The target is an HTH hxlR-type domain-containing protein from Candidatus Marsarchaeota group 2.

Target sequence: MQSTSKVCPIVATIHRIGSEWKLIIIRYLMDRPLRFNQLLRLSGADSKTLSRVLRQLEDEGLVRREVISTRPFAVEYSLTEQAQELRPVIEEMRRWGEKWIDLEAEARELAGVIDDA

Starting minibinder: SLSQAEIDFTKGELVFNLIILAIMQARPEAGDYEGPEDDLNEQGLTPEQRLARAMAFYQRRVRRNVRILRAAQ

The predicted pose of the binder on its target:
């Protein structure tokens, strides 16, 4: 009755976007196109990591690299139309998290935020 | 005082930054943070050191997000 490996689109989506660096880059590019050095500053990634992730996202059809000028040389990264369709998914994750996650408790556990009354 | 738009933005940032930290702590198949200790980046950092720096970066953002939200109450 069914093709097993290709019938779970949720797992396929997780494999495509479900690493921390891919999520970080996709999220920042949803607002506007950005240059490499802007992405470095926003993401906190090192250059080796950012180059690798951008290449992976390009290869997957989620990010487009465009030369926008040759004098001076300038390149911008942007989301493809396919990747822009992830916006409601990411927005709903935010809304669900704001509603159901105890953000103060998680911040204490994951980031050492102190309870200072 | 912060506008409602600034509060909403900061809450969204906090949710996102906590998700990223949770992924980094649960760890992974992600590659950059698993490897032999001599797999160095341009700054000479091991995979473990790169993970520690990335986690610290997002922990500082979470602390800032919480500080802002507490001040808006």
């Amino acid at each position: 009755m069914q093709s097993t490996s290709k019938v779970c689109p949720i797992v396929a989506t997780i494999h495509r976007i479900g690493s921390e660096w891919k999520l970080i880059i996709i999220r920042y590019l949803m607002d506007r196109p950005l240059r490499f050095n802007q992405l470095l500053r926003l993401s906190g990634a090192d250059s080796k990591t950012l180059s690798r992730v951008l290449r992976q996202l390009e290869d997957e059809g989620l990010v487009r690299r465009e030369v926008i000028s040759t004098r001076p040389f300038a390149v911008e990264y942007s989301l493809t139309e396919q990747a822009q369709e992830l916006r409601p998914v990411i927005e709903e994750m935010r809304r669900w998290g704001e509603k159901w996650i105890d953000l103060e408790a998680e911040a204490r556990e994951l980031a050492g935020v102190i309870d200072d009354a | 005082s912060l506008s409602q738009a600034e509060i909403d933005f900061t809450k969204g940032e906090l949710v996102f930054n906590l998700i990223i930290l949770a992924i980094m702590q649960a760890r992974p198949e992600a590659g950059d943070y698993e490897g032999p200790e001599d797999d160095l980046n341009e700054q000479g950092l091991t995979p473990e050191q790169r993970l520690a720096r990335a986690m610290a970066f997002y922990q500082r953002r979470v602390r800032r997000n919480v500080r802002i939200l507490r001040a808006a109450q």

All structures and outcomes here come from computational predictions of the binding interface, not from measurements.

## Mutant 1: L18F+I20P+D39P

In the starting design, our first reference, binder L18 rests against target L103, E106, A107 and L110. I20 touches target E20 and I24, and loop residue D39 forms a salt bridge with target K48. The predicted effect is strongly negative, and no reliable complex emerges. Proline inside the first helix is a plausible cause, though the other mutations may contribute.

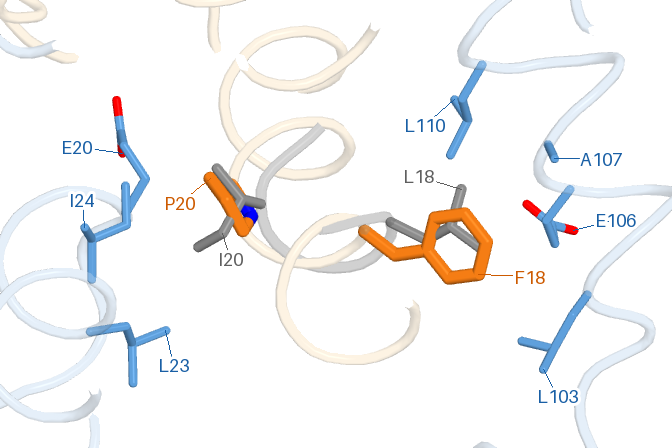
L18F and I20P laid onto the reference pose near target E20, I24, L103 and L110, with old side chains gray, new ones orange and target residues blue. Dashes in these pictures mark polar contacts in a single prediction; the text goes by what most predictions agree on, which may be fewer bonds.

## Mutant 2: I20T+L21I+Y58L

Besides I20, this changes L21, which touches target L110, and Y58, which lies against target I24 and S43 and hydrogen-bonds to the S43 backbone. The mutant is expected to be a much weaker binder. I21 keeps its contact, but T20 loses target E20 and L58 only grazes target I24. Shrinking both side chains probably leaves I24 poorly covered.

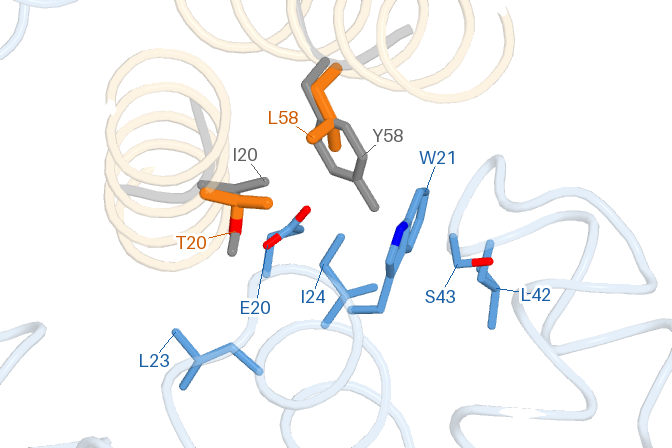
Y58L and I20T with target E20, I24 and S43.

## Mutant 3: L18I+I23V+M24A

L18 spans the target's L103 to L110 patch, I23 touches target E20, and M24 touches target E20 and W21. The combination is predicted to be harmful. I18 no longer reaches target A107 or L110, while V23 and A24 make no lasting contact. Lost nonpolar packing is the likely cost.

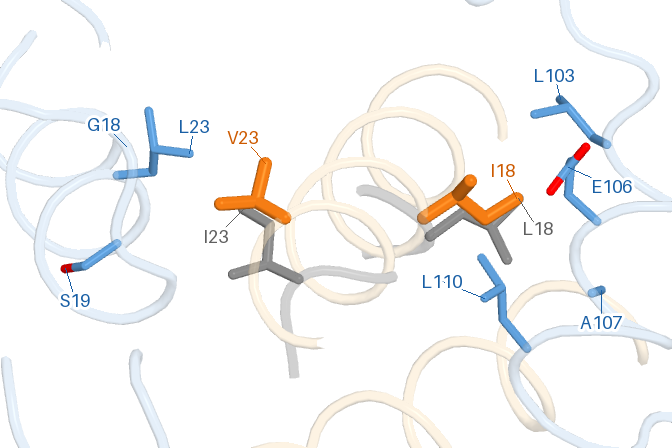
L18I and I23V with target L23, L103, A107 and L110.

## Mutant 4: I20E+D32Q+N41E

I20 sits against target E20 and I24, D32 skims target T49 and R52, and N41 touches target K48 and hydrogen-bonds to target D46. These mutations are predicted to destabilize the complex severely, leaving its arrangement uncertain. Both new glutamates would face acidic target residues, so repulsion is a reasonable guess.

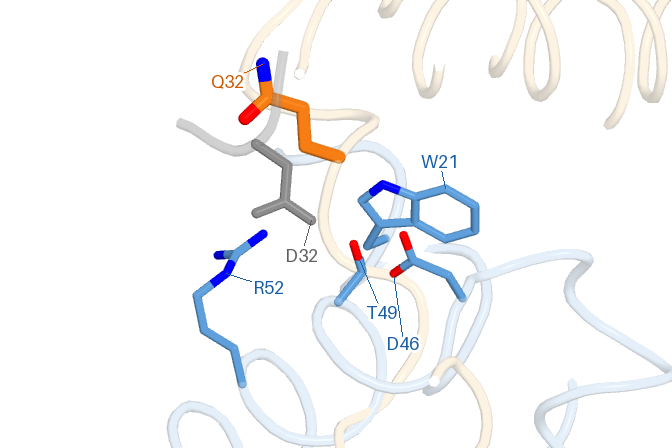
D32Q laid onto the reference pose near target T49 and R52.

## Mutant 5: K11R

K11, in the first helix, leans on target E98. Swapping it for arginine is predicted to be harmless, with no real gain. R11 keeps that contact and also reaches target L103, so either long, basic side chain seems to fit. The reference keeps lysine.

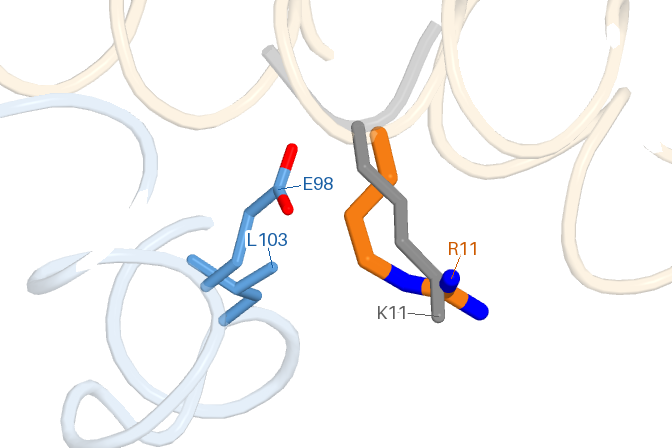
K11R with target E98 and L103.

## Mutant 6: V62M

V62, in the second helix, nestles against target A107 and A111. The predicted effect is negative. M62 touches the same alanines, but L18 loses target A107, and R63 and V66 lose target V113. The longer side chain probably crowds a closely fitting spot.

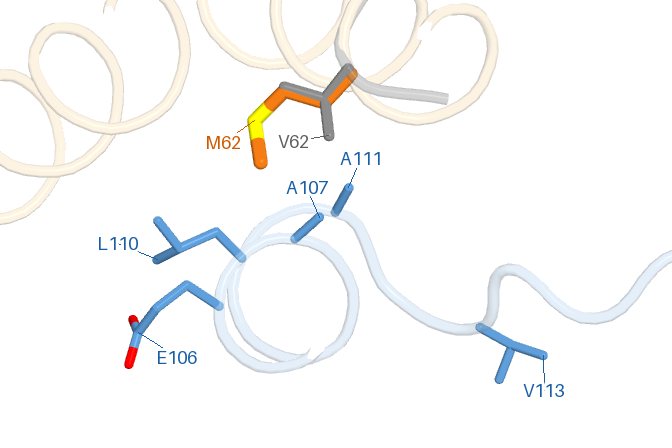
V62M with target A107, A111 and V113.

## Mutant 7: K11I+F16L+R63K

K11 touches target E98, and F16 covers target L23, I24 and R27. R63 contacts target V113 and hydrogen-bonds to the target's A111 backbone. We get what is expected to be a weaker binder. The pose shifts, L16 keeps only target L23, and K63 loses the hydrogen bond. I11 still meets target E98, but the bond from the G12 backbone to E98 disappears. Any of these mutations could be responsible.

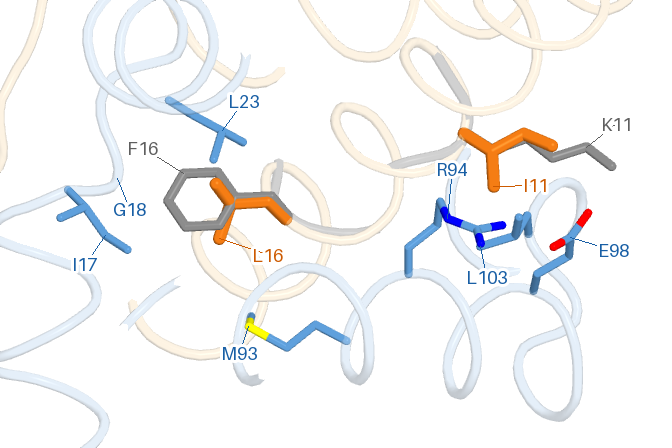
F16L and K11I near target L23, E98 and L103, with the old binder laid onto the new pose.

## Mutant 8: K11I

Now the lysine beside target E98 is replaced alone. This is predicted to be very harmful, and the binder finds no dependable placement. Since arginine is tolerated, positive charge or a long side chain may matter here. The contacts don't explain why mutant 7, which contains the same mutation, fares less badly.

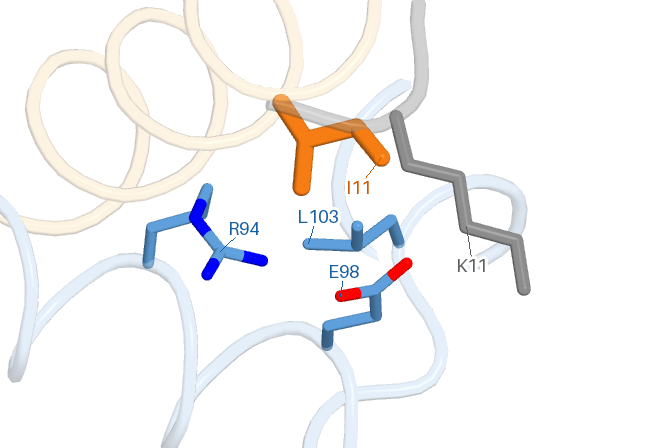
K11I with target R94, E98 and L103.

## Mutant 9: D8H+L14R+V15H

D8 just brushes target E98, L14 touches target L103, and V15 tucks against target G97, E98 and L103. The predicted effect is heavily negative, with no trustworthy model of the complex. Polar replacements at 14 and 15 probably suit the greasy surface of target L103 poorly.

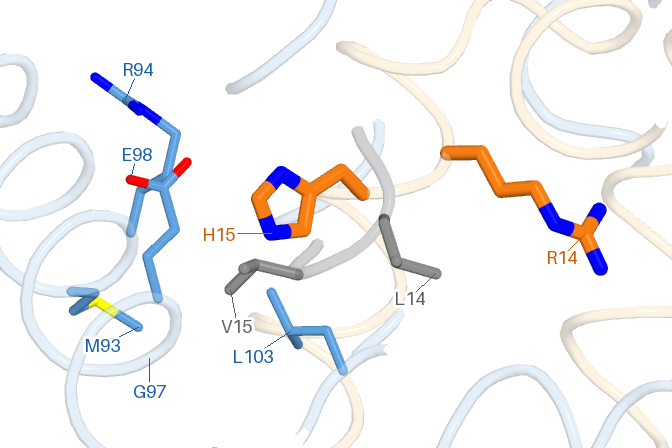
V15H and L14R with target G97, E98 and L103.

## Mutant 10: L18V+Y33F+F57Y

L18 covers the target's L103 to L110 patch, Y33 hydrogen-bonds to target W21, and F57 lies over target S43 and G44. Together the mutations are predicted to destabilize the complex. The binder shifts, taking F33 to target H15 and Y57 to target W21. Like I18 earlier, V18 misses target A107 and L110, hinting that beta-branched residues lack the reach needed here.

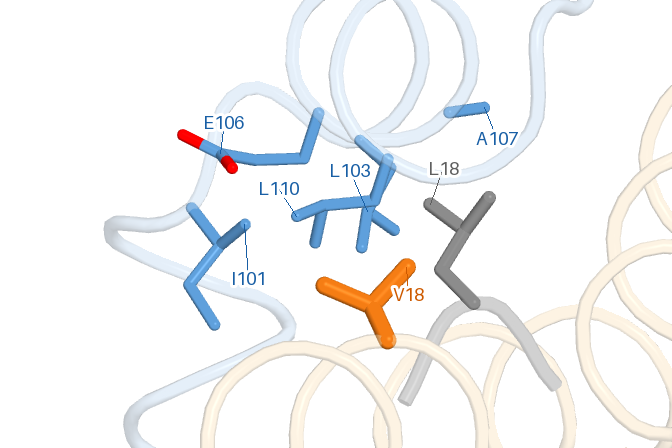
L18V with target L103, E106, A107 and L110.

## Mutant 11: R50N

R50, in the second helix, forms a salt bridge with target D46. Asparagine is predicted to be helpful, and this mutant becomes the reference. N50 hydrogen-bonds to D46 instead. Binder E42 gains contact with D46 and a hydrogen bond to the target's K48 backbone, while R53 bonds to the target's G44 backbone. The shorter side chain seems to let its neighbours settle onto this target loop, outweighing the lost salt bridge.

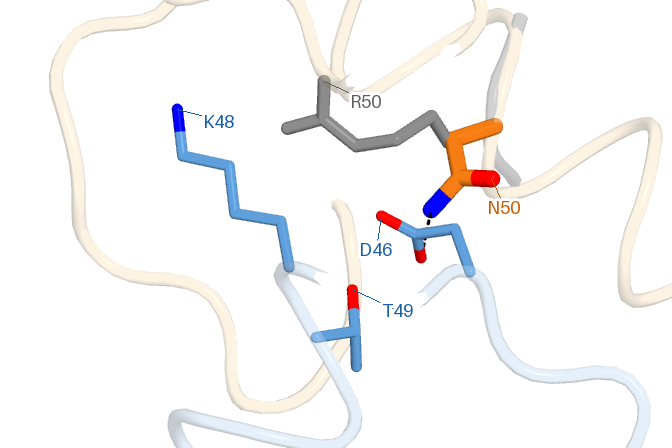
R50N with target D46, K48 and T49.

## Mutant 12: E42D+N50R+Q59R

E42 hydrogen-bonds to target S47 and the backbone of S47 and K48. N50 bonds to target D46, and Q59 to the target's L110 backbone. A much weaker binder is expected. R59 preserves its contacts, but D42 and R50 hardly reach the target loop, and R53 loses target G44 and D46. Aspartate is probably too short, and restoring arginine may add to the damage.

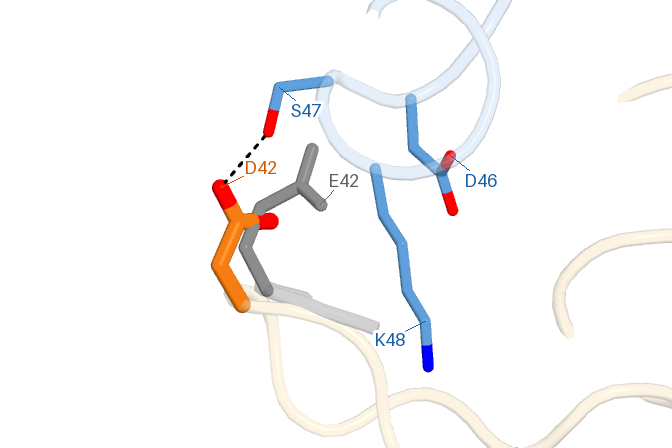
E42D with target D46, S47 and K48.

## Mutant 13: A22E+N50L+Y58G

A22 lightly touches target L110, N50 bonds to target D46, and Y58 contacts target I24 and S43. The set is predicted to be highly harmful. E22 lands near the like-charged target E106, L50 touches D46 but cannot hydrogen-bond through its side chain, and G58 loses hold of the target. Each is a plausible liability, and glycine may also loosen the helix.

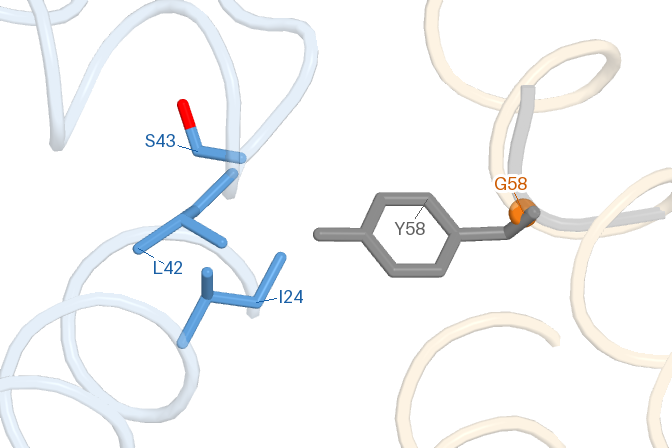
Y58G with target I24, L42 and S43.

## Mutant 14: Q25R+Y33D+E34D

Q25 grazes target L110, Y33 now only skims target R52, and E34 has no stable partner. The predicted effect is neutral, so the reference stays. R25 touches L110 and forms a salt bridge with target E109, while neither aspartate engages the target. The bridge may be too exposed to add much, or the other mutations may offset it.

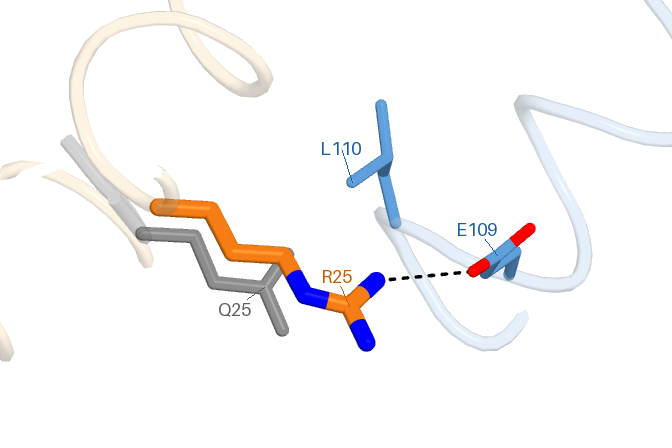
Q25R with target E109 and L110.

## Mutant 15: I20Y+D39W+Y58L

I20 and Y58 both touch target I24, and D39 pairs with target K48. This mutant is predicted to destabilize the complex greatly. The binder moves, Y20 meets target G18, and W39 and L58 make little or no contact. Every mutant lacking Y58 has fared badly, which suggests the tyrosine matters, though it is never changed alone.

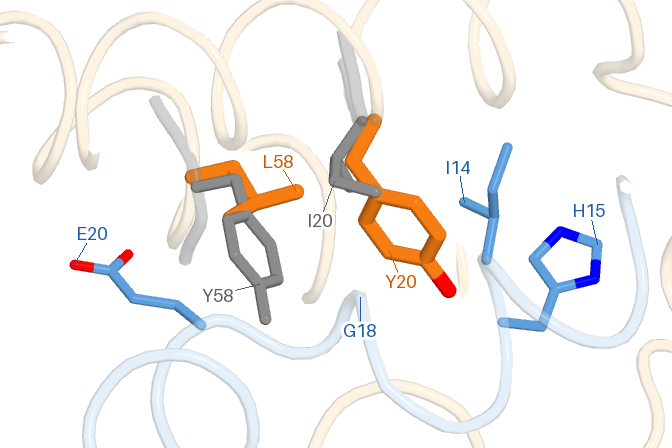
I20Y and Y58L near target G18 and E20, with the old binder laid onto the new pose.

## Mutant 16: D8N+I23M+E34G

D8 brushes target E98, I23 touches only target E20, and E34 has no steady partner. This one is expected to be a stronger binder and takes over as the reference. M23 extends across target S19, E20 and L23, and Y33 gains a hydrogen bond to target E20. N8 and G34 make only glancing contacts. Methionine's reach is a plausible explanation, but its contribution is not isolated.

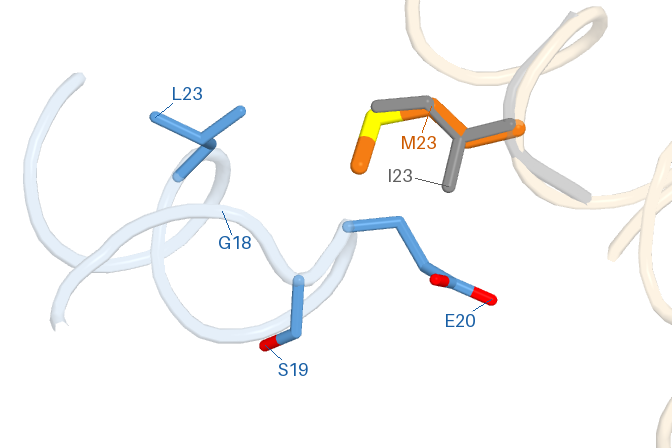
I23M with target S19, E20 and L23.

## Mutant 17: Q25R

In this reference, Q25 touches target L110 and hydrogen-bonds to its backbone. Arginine is predicted to be harmless but no improvement, and is not kept. R25 bonds to the target's E109 backbone instead and forms a salt bridge with that residue, apparently an even trade.

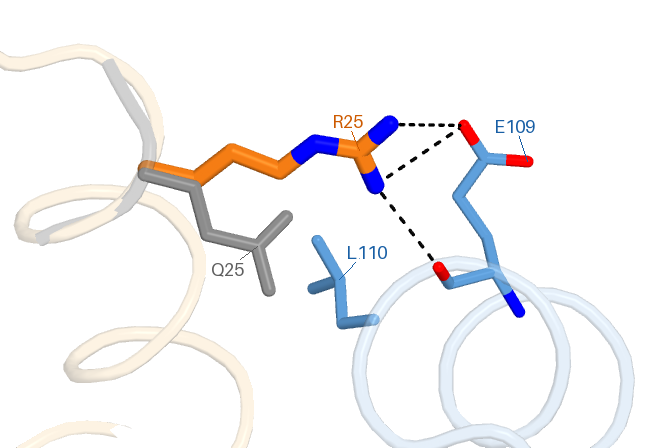
Q25R beside target E109 and L110.

## Mutant 18: F16Q

F16 lies across target L23, I24 and R27. The predicted effect of glutamine is severely negative, and no convincing complex forms. Together with the contacts lost by L16 in mutant 7, this suggests the site needs a broad, nonpolar ring.

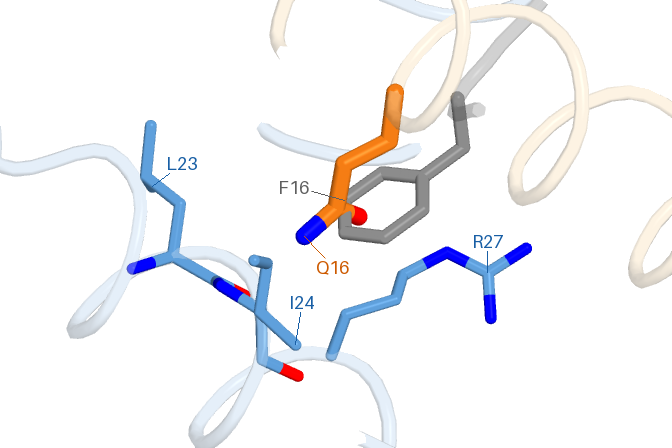
F16Q with target L23, I24 and R27.

## Mutant 19: N8D+Q25R+P28A

N8 skims target E98, Q25 bonds to the target's L110 backbone, and P28, in the first helix, has no regular partner. The combination is predicted to stabilize the complex and becomes the reference. R25 again pairs with target E109, and N41 regains target K48, although Y33 loses its bonds to target E20 and W21. Q25R alone is neutral, so the other mutations probably contribute, yet their contacts don't explain the gain. Removing proline may relax the helix.

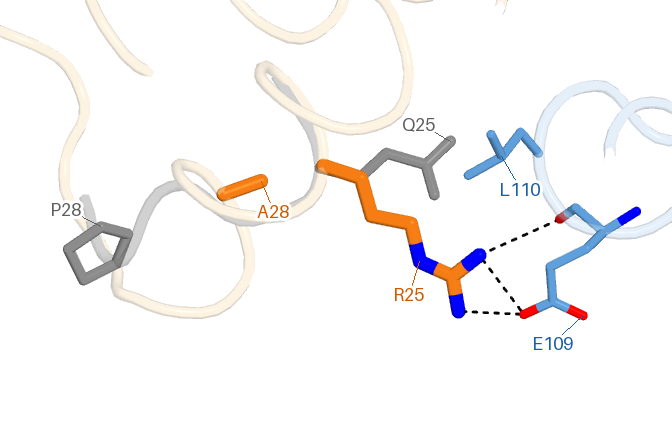
Q25R and P28A with target E109 and L110.

## What this target wants

Mutant 19 is the best design overall and is expected to be a much stronger binder than the start. It carries I23M+Q25R+P28A+E34G+R50N, with position 8 back to aspartate.

Final minibinder: SLSQAEIDFTKGELVFNLIILAMMRARAEAGDYGGPEDDLNEQGLTPEQNLARAMAFYQRRVRRNVRILRAAQ

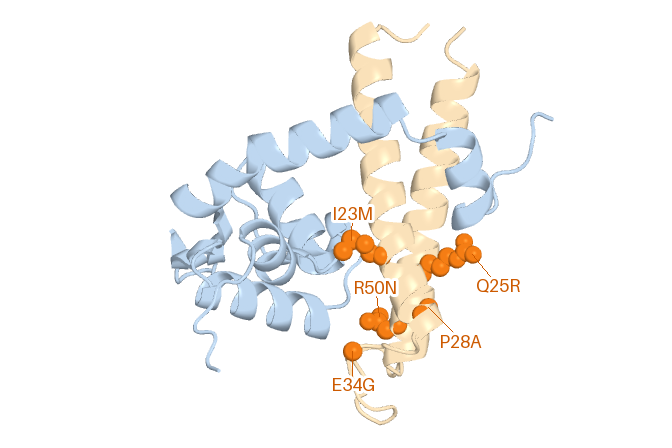
The final complex, with the target pale blue, the binder pale orange and side chains that differ from the start as orange spheres.

The predictions favor a well-fitted nonpolar face on the binder's first helix. F16 and I20 cover target I24, while L14, V15, L18 and L21 line the target's G97 to L110 stretch. Position 11 does best with lysine or arginine beside target E98, and methionine at 23 appears useful for reaching target S19 and L23. On the second helix, the models favor keeping Y58 against target I24 and S43, and a compact valine at 62 against target A107 and A111.

Around the target's G44 to K48 loop, they favor polar side chains of matching length: short N50 and longer E42, alongside D39, N41 and R53. The clearest things to avoid, because they are tested alone, are glutamine at 16, isoleucine at 11 and methionine at 62. Combined mutants also argue against shortening 18, 42 or 58, putting proline at 20, and placing new acids beside the target's acidic residues. An extra salt bridge, as at position 25, does not by itself ensure a predicted gain.